Side-chain swaps in a minibinder against lethal factor

The target is lethal factor, possibly a single domain of it: MREGKPREIDEVLSVGKDVHDKYGEDIDNLSAATLKESKSGVLGFFDGGGGIALNKRYLDSKKMDKAIDEAISDGYHPPRGKKTGLQSVAAHEYGHKLTEAAGRRHGKSLDAMADEIVKEARQTTGHRGVVKMASKISKYATVSNAEAVAEAFTDVYCNGGRAKRESIAIVNALDKRFGL

The starting binder is: SVLLFHIGLMMRYHEALKAGLSAEEFRRVAEAHYEEFKRENARYLSEGDIRIMEKLVEMVVAEYEQKLRQ

Computed backbone of the complex, before any changes:
Amino acid sequence: MREGKPREIDEVLSVGKDVHDKYGEDIDNLSAATLKESKSGVLGFFDGGGGIALNKRYLDSKKMDKAIDEAISDGYHPPRGKKTGLQSVAAHEYGHKLTEAAGRRHGKSLDAMADEIVKEARQTTGHRGVVKMASKISKYATVSNAEAVAEAFTDVYCNGGRAKRESIAIVNALDKRFGL
Amino acid sequence: SVLLFHIGLMMRYHEALKAGLSAEEFRRVAEAHYEEFKRENARYLSEGDIRIMEKLVEMVVAEYEQKLRQ
């Protein structure tokens, strides 16, 4: 029997389903590890490969919406469109998982893969530097190339064609590592 | 990823602004959050994650200082 917040669970699981549908059947192992529920019925992301478990404190759709919307207004994160704050957070973490999976497919660490992806997007967009490009996505995207990829993925997931062209370029480069 | 740390930091930023904390008081709040998050999540945090958390504290404290000057 699940305990806790079934709405919040469904919000996060819907992101996992969308990621699985786009990136193929091997993504089940990645999505299953990411979607694993905690033993006590408290939802958390659990990833033995260096992922982040969701803290129970933040697994509240209304609190997360408020926190994310304030951070968006401060320029720290991309808009969430019609997605909830929890879905935006889940998309960000799935962006890391996809970068890691792309790295495994190509014999590279997560960070090395993120470096390649961001460099390719910089060339595509014509930006002279990766930090300037990332700043067009969000302030948070500038802290590392891995975070830039996760933020770009969030932007495209949440906003579709209205995402920043920099985000679209990054996600196109990421998608190529999956043959898409 | 340390996104949840950052979200928690921004929640504290906005709470501190509403409470009228000084920049020095907010820095203490931010550092307390950092130490608590590190303690609670130690087995999940890489050295790289910790460096990003430190960078985020400095970025958000600097934003707080700038906000108070407005």

All structures and outcomes described here are computed predictions, and none is an experimental measurement.

The first design carries E63D, in the binder's third helix, and is predicted to boost binding. The original glutamate lies against target Y76 and forms a salt bridge with target K139. Aspartate keeps both interactions and adds a hydrogen bond to Y76, while binder L56 and M59 gain contact with target V143 and K139, respectively. The shorter side chain may place its carboxylate better and let the helix settle closer. This design becomes the incumbent, the best so far and the basis for further swaps.

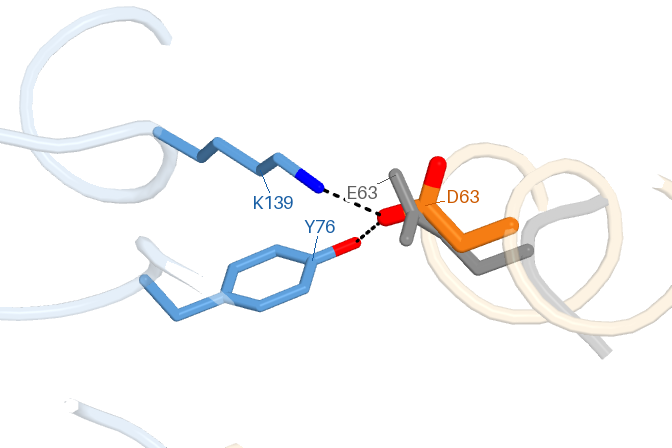
E63D beside target Y76 and K139, with the old side chain in gray, the new one in orange and target residues in blue. Throughout, dashed lines are the polar contacts of just the one model drawn; the description keeps to bonds found in a majority of the models.

N41F, in the second helix, leaves predicted binding essentially unchanged. The asparagine has no lasting contact with the target, whereas phenylalanine reaches target V42, G44 and F45. An aromatic ring suits this nonpolar patch, but the added contact brings no clear benefit by itself, and the swap is set aside.

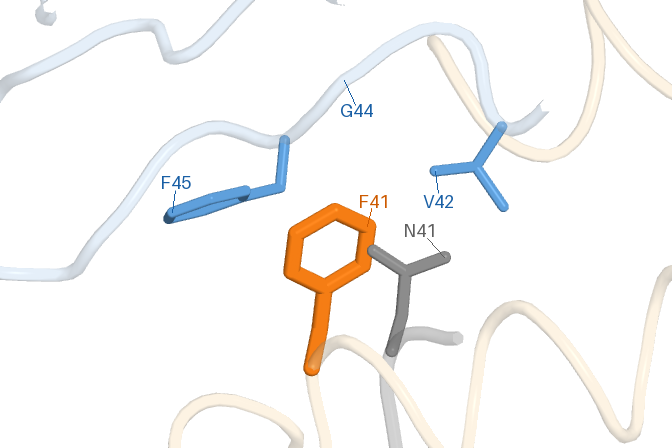
N41F with target V42, G44 and F45.

The pair F37Y/N41F is predicted to stabilize the complex. Neither original residue in this part of the second helix engages the target steadily. Y37 now rests on target V42 and hydrogen-bonds to the backbone of target G44, and F41 covers target L35, V42 and F45. Binder L4 also gains contact with target F46, I52 and V89. Since N41F alone makes little difference, the tyrosine appears to be the deciding addition, although it may need F41 beside it. Both swaps enter the incumbent.

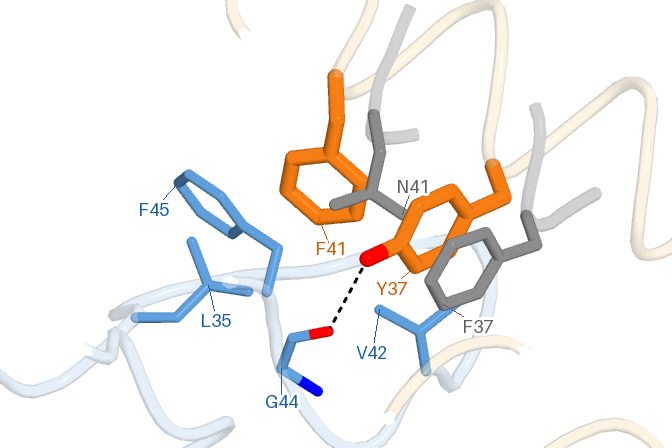
F37Y/N41F with target L35, V42, G44 and F45.

With D63H, in the third helix, the complex is predicted to be about as stable as the incumbent. Histidine gives up the salt bridge to target K139, keeps the hydrogen bond to target Y76, and lies against Y76 and target D74. The salt bridge thus seems replaceable. The hydrogen bond, which aspartate and histidine share and the original glutamate lacks, may matter more. D63 stays.

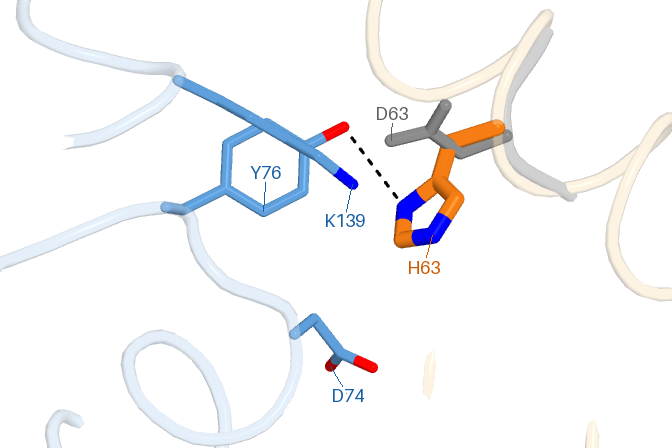
D63H with target D74, Y76 and K139.

H14K, in the first helix, has no appreciable effect on predicted binding. Both residues lie against target E70, and lysine exchanges the histidine's hydrogen bond to target D74 for a salt bridge. Either is a reasonable partner for this acidic stretch of helix, perhaps because a charge pair near solvent gains little over a hydrogen bond. The incumbent keeps H14.

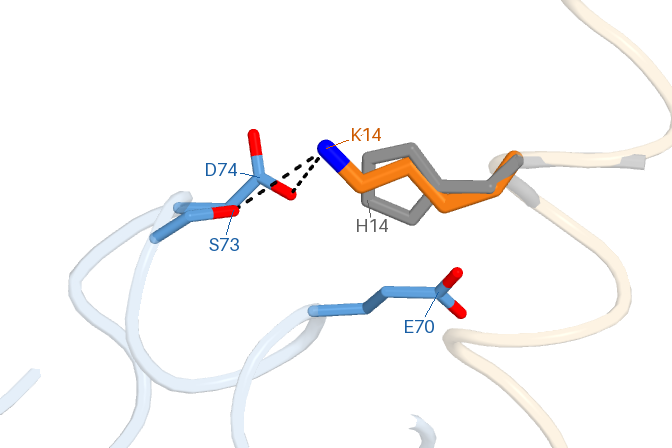
H14K with target E70, S73 and D74.

The swap L4Y, near the start of the first helix, is predicted to diminish binding. Leucine fits among target G44, F45, F46, I52 and V89. Tyrosine retains G44 and V89 and touches target L43, but loses the rest of that hydrophobic pocket, and binder Y37 no longer hydrogen-bonds to the G44 backbone. The longer, rigid ring with its polar tip probably cannot sit where the branched leucine does. L4 is retained.

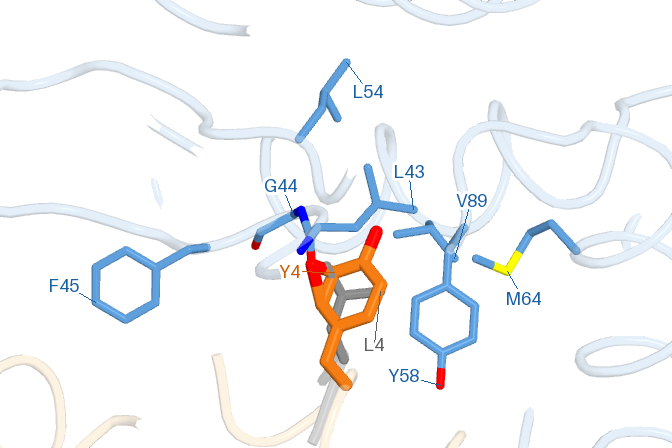
L4Y with target residues including L43, G44, F45 and V89.

Y37M, in the second helix, is predicted to destabilize the complex. Methionine still touches target V42 and adds target F45, but it has no hydroxyl to offer the G44 backbone. Binder L4 also slips away from target F45 and I52, and a new backbone hydrogen bond between binder S1 and target F46 does not make up the difference. Both phenylalanine and methionine fare worse than tyrosine when F41 is present, which suggests that the hydroxyl is what this position needs. Y37 remains.

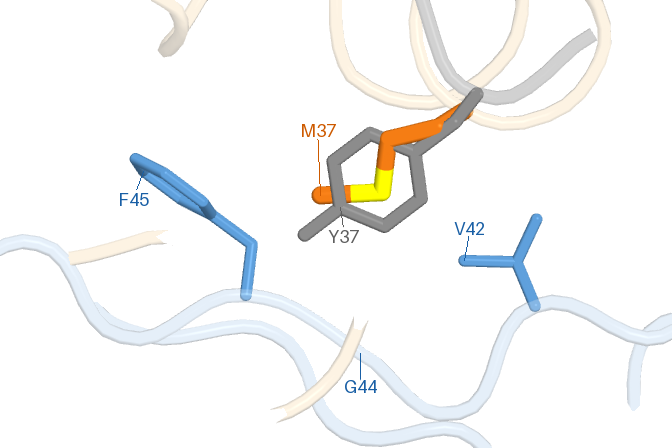
Y37M with target V42, G44 and F45.

Together, the swaps V2I/E40I are predicted to diminish binding. Position 2, in the binder's opening loop, only grazes target Y140 with either residue. In the second helix, E40 hydrogen-bonds to target S38 and S40, whereas isoleucine cannot and merely brushes target V42. Binder L4 also loses target I52. Removing a polar partner from the serines is the more visible cause, but the two effects cannot be separated. Neither swap is kept.

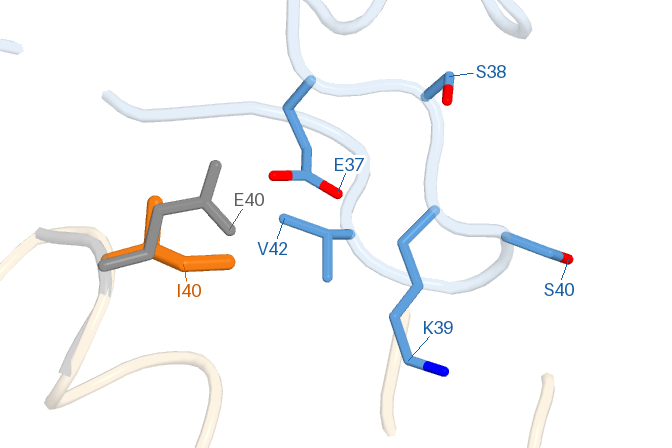
E40I with nearby target residues including S38, S40 and V42.

H6F/M59P, which alters the first and third helices, is predicted to destabilize the complex severely. Phenylalanine keeps the histidine's contacts with target Y76 and Y140 but loses target H77, including the hydrogen bond to it. Proline abandons the contacts that M59 makes with target K139 and V143. Because proline lacks a backbone amide hydrogen, it may also distort the third helix, which would fit the loss of contact between neighboring V60 and target Y76. Proline is the likelier culprit, though neither swap is tested alone, and the incumbent stands.

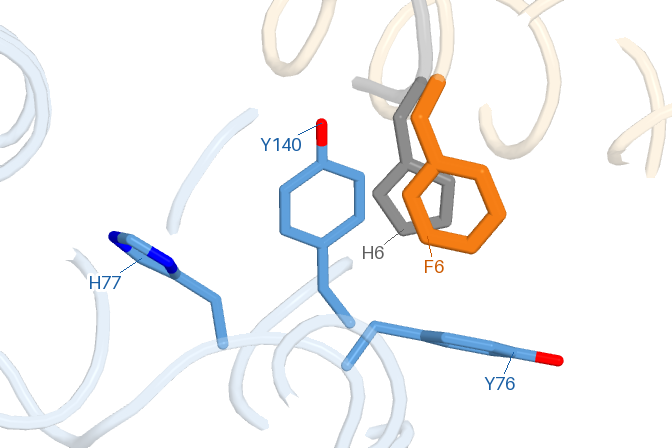
H6F with target Y76, H77 and Y140.

A large drop in binding is predicted for S1H/L56V. At the binder's N-terminus, histidine leans on target H96 but loses the serine's hydrogen bond to target E93. In the third helix, the shorter valine still touches target Y140 but no longer reaches target V143. Binder L3 also loses its backbone hydrogen bond to Y140, and binder L4 withdraws from target F46 and I52. The start of the first helix seems to be unseated, but either swap could be responsible, and both are discarded.

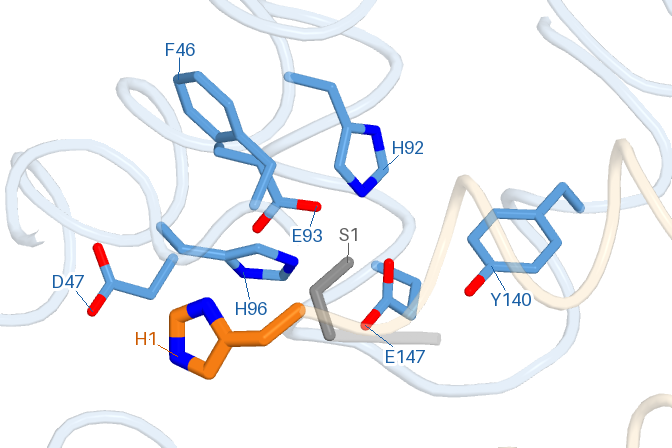
S1H with surrounding target residues including H92, E93, H96 and Y140.

For M11R/E36Y, predicted binding stays near that of the incumbent. In the first helix, M11 contacts target L43, Y58 and A67. Arginine keeps the latter two and forms hydrogen bonds to Y58 and the backbone of target S40. In the second helix, tyrosine trades the glutamate's contact with S40 for target K39 and V42. These sites may tolerate varied chemistry, or a gain at one may cancel a loss at the other. The pair is not carried forward.

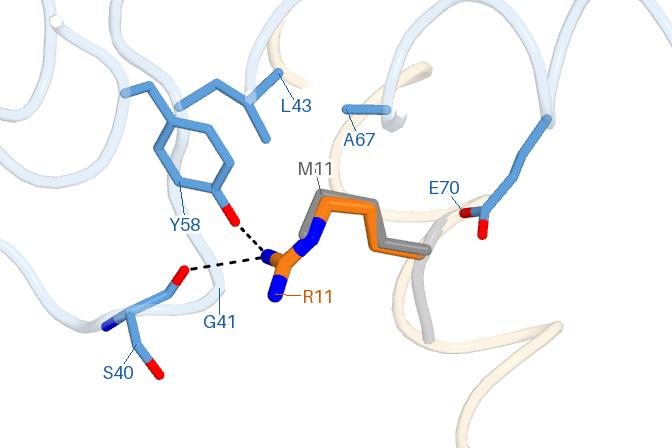
M11R with target residues including S40, L43, Y58 and A67.

H6M, in the first helix, is predicted to boost binding. Methionine gives up the histidine's contact and hydrogen bond with target H77, stays against target Y76 and Y140, and newly reaches target A71. Nearby, binder L3 takes up contact with H77, binder V2 gains a backbone hydrogen bond to Y140, and binder L4 adds target L43. A flexible, nonpolar chain plausibly fills the space by the tyrosines better than a polar ring does. The rigid phenylalanine tried earlier does not reach A71, although the accompanying proline prevents a fair comparison. M6 joins the incumbent.

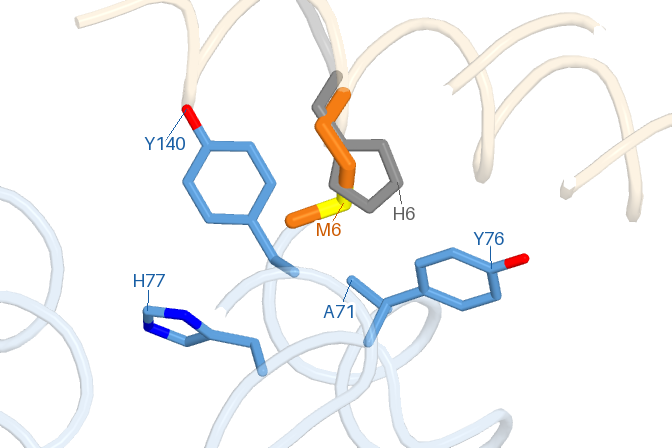
H6M with target A71, Y76, H77 and Y140.

Reversing a charge in the first helix with R12E makes little difference to the predicted stability of the complex. Arginine lies against target G41 and hydrogen-bonds to its backbone, while glutamate scarcely reaches it. That bond evidently contributes little, perhaps because water can replace it. The incumbent is unchanged.

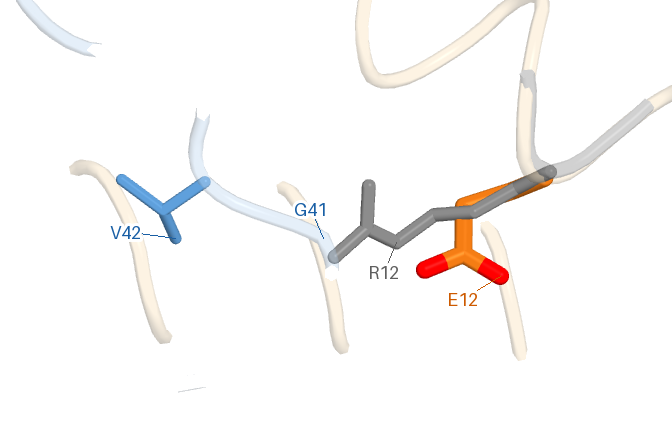
R12E with target G41 and V42.

I52E, in the binder's third helix, is predicted neither to boost nor to diminish binding appreciably. Glutamate preserves the isoleucine's contact with target V143 and adds a hydrogen bond to target S144, but it also brings its negative charge up against target E147. The new bond and the repulsion may roughly cancel. The binder keeps its isoleucine.

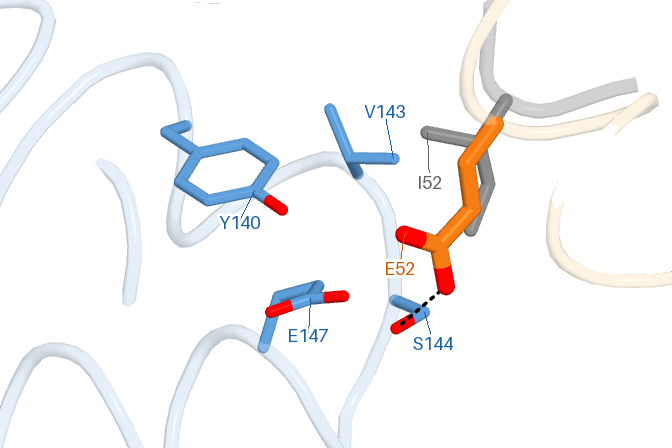
I52E with target Y140, V143, S144 and E147.

The design with R39D/L56E is predicted to diminish binding sharply. Position 39, in the second helix, has no lasting target contact with either residue. In the third helix, glutamate stays against target Y140 but loses the leucine's contact with target V143, and binder V2 loses its backbone hydrogen bond to Y140. Placing a carboxylate on this hydrophobic surface is the probable cause, and the earlier design with V56 likewise loses V143 and fares badly. Both designs contain a second swap, however, and R39D could affect the binder's own fold. Neither swap is adopted.

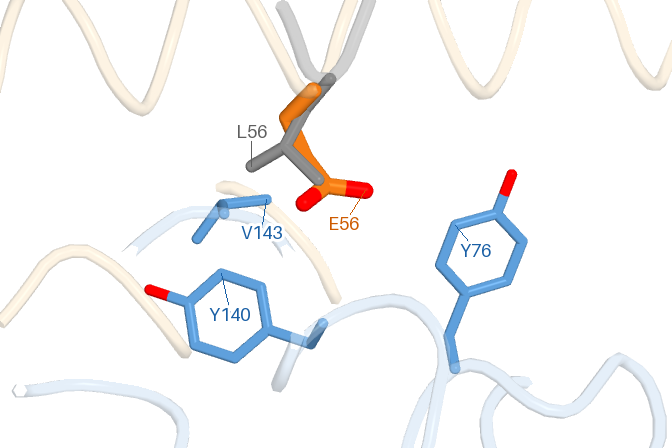
L56E with target Y76, Y140 and V143.

G8L, in the first helix, is predicted to destabilize the complex. Glycine sits just within reach of target G41 and L43, yet the larger leucine makes no steady contact of its own. Instead, binder L4 loses target F46, I52 and V89. The added bulk may shift the helix and draw L4 out of its pocket, although the contacts show no direct clash. Glycine stays.

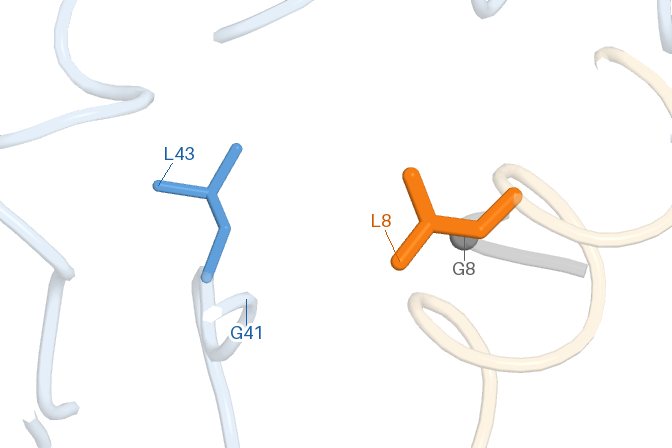
G8L with target G41 and L43.

The best design overall carries H6M/F37Y/N41F/E63D. It is predicted to bind far better than the starting binder, and its interface is modelled with confidence. Its sequence is: SVLLFMIGLMMRYHEALKAGLSAEEFRRVAEAHYEEYKREFARYLSEGDIRIMEKLVEMVVADYEQKLRQ

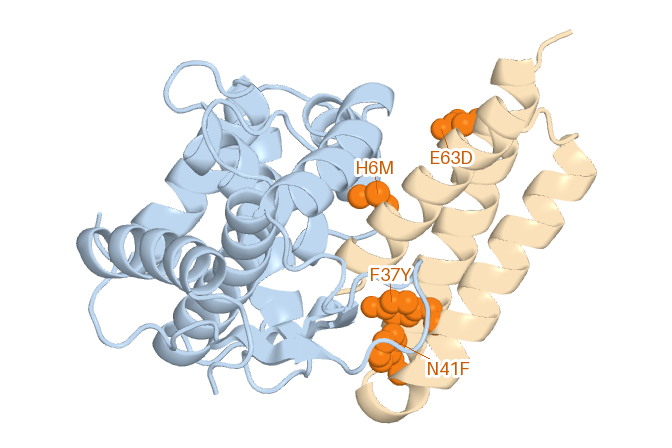
The whole final complex, with the target in pale blue, the binder in pale orange and the side chains that differ from the start as orange spheres.

Against this target, the predictions favor a first helix seated by flexible or branched nonpolar side chains. Leucine at binder position 4 fills the pocket around target F46, I52 and V89, and most of the weaker designs loosen its contact there. Methionine at position 6 fits against target A71, Y76 and Y140, and glycine is preferred to leucine at position 8. L3, I7 and M10 extend this face, though they are never varied. On the second helix, the predictions favor tyrosine at 37, bonded to the target G44 backbone and accompanied by phenylalanine at 41. On the third, they favor a hydrogen-bond partner for target Y76 at 63, either aspartate or histidine. Less certainly, because the evidence comes from paired swaps, they favor leucine at 56 and methionine at 59 along target Y140, V143 and K139, with polar S1 and E40 facing target E93 and S38.

Binder positions 12, 14 and 52 accept the charged replacements tried with little predicted change, and 11 and 36 may also be permissive. The predictions argue against added bulk at 4 or 8, against losing the hydroxyl at 37, and probably against a shorter or charged side chain at 56 or a proline within the third helix.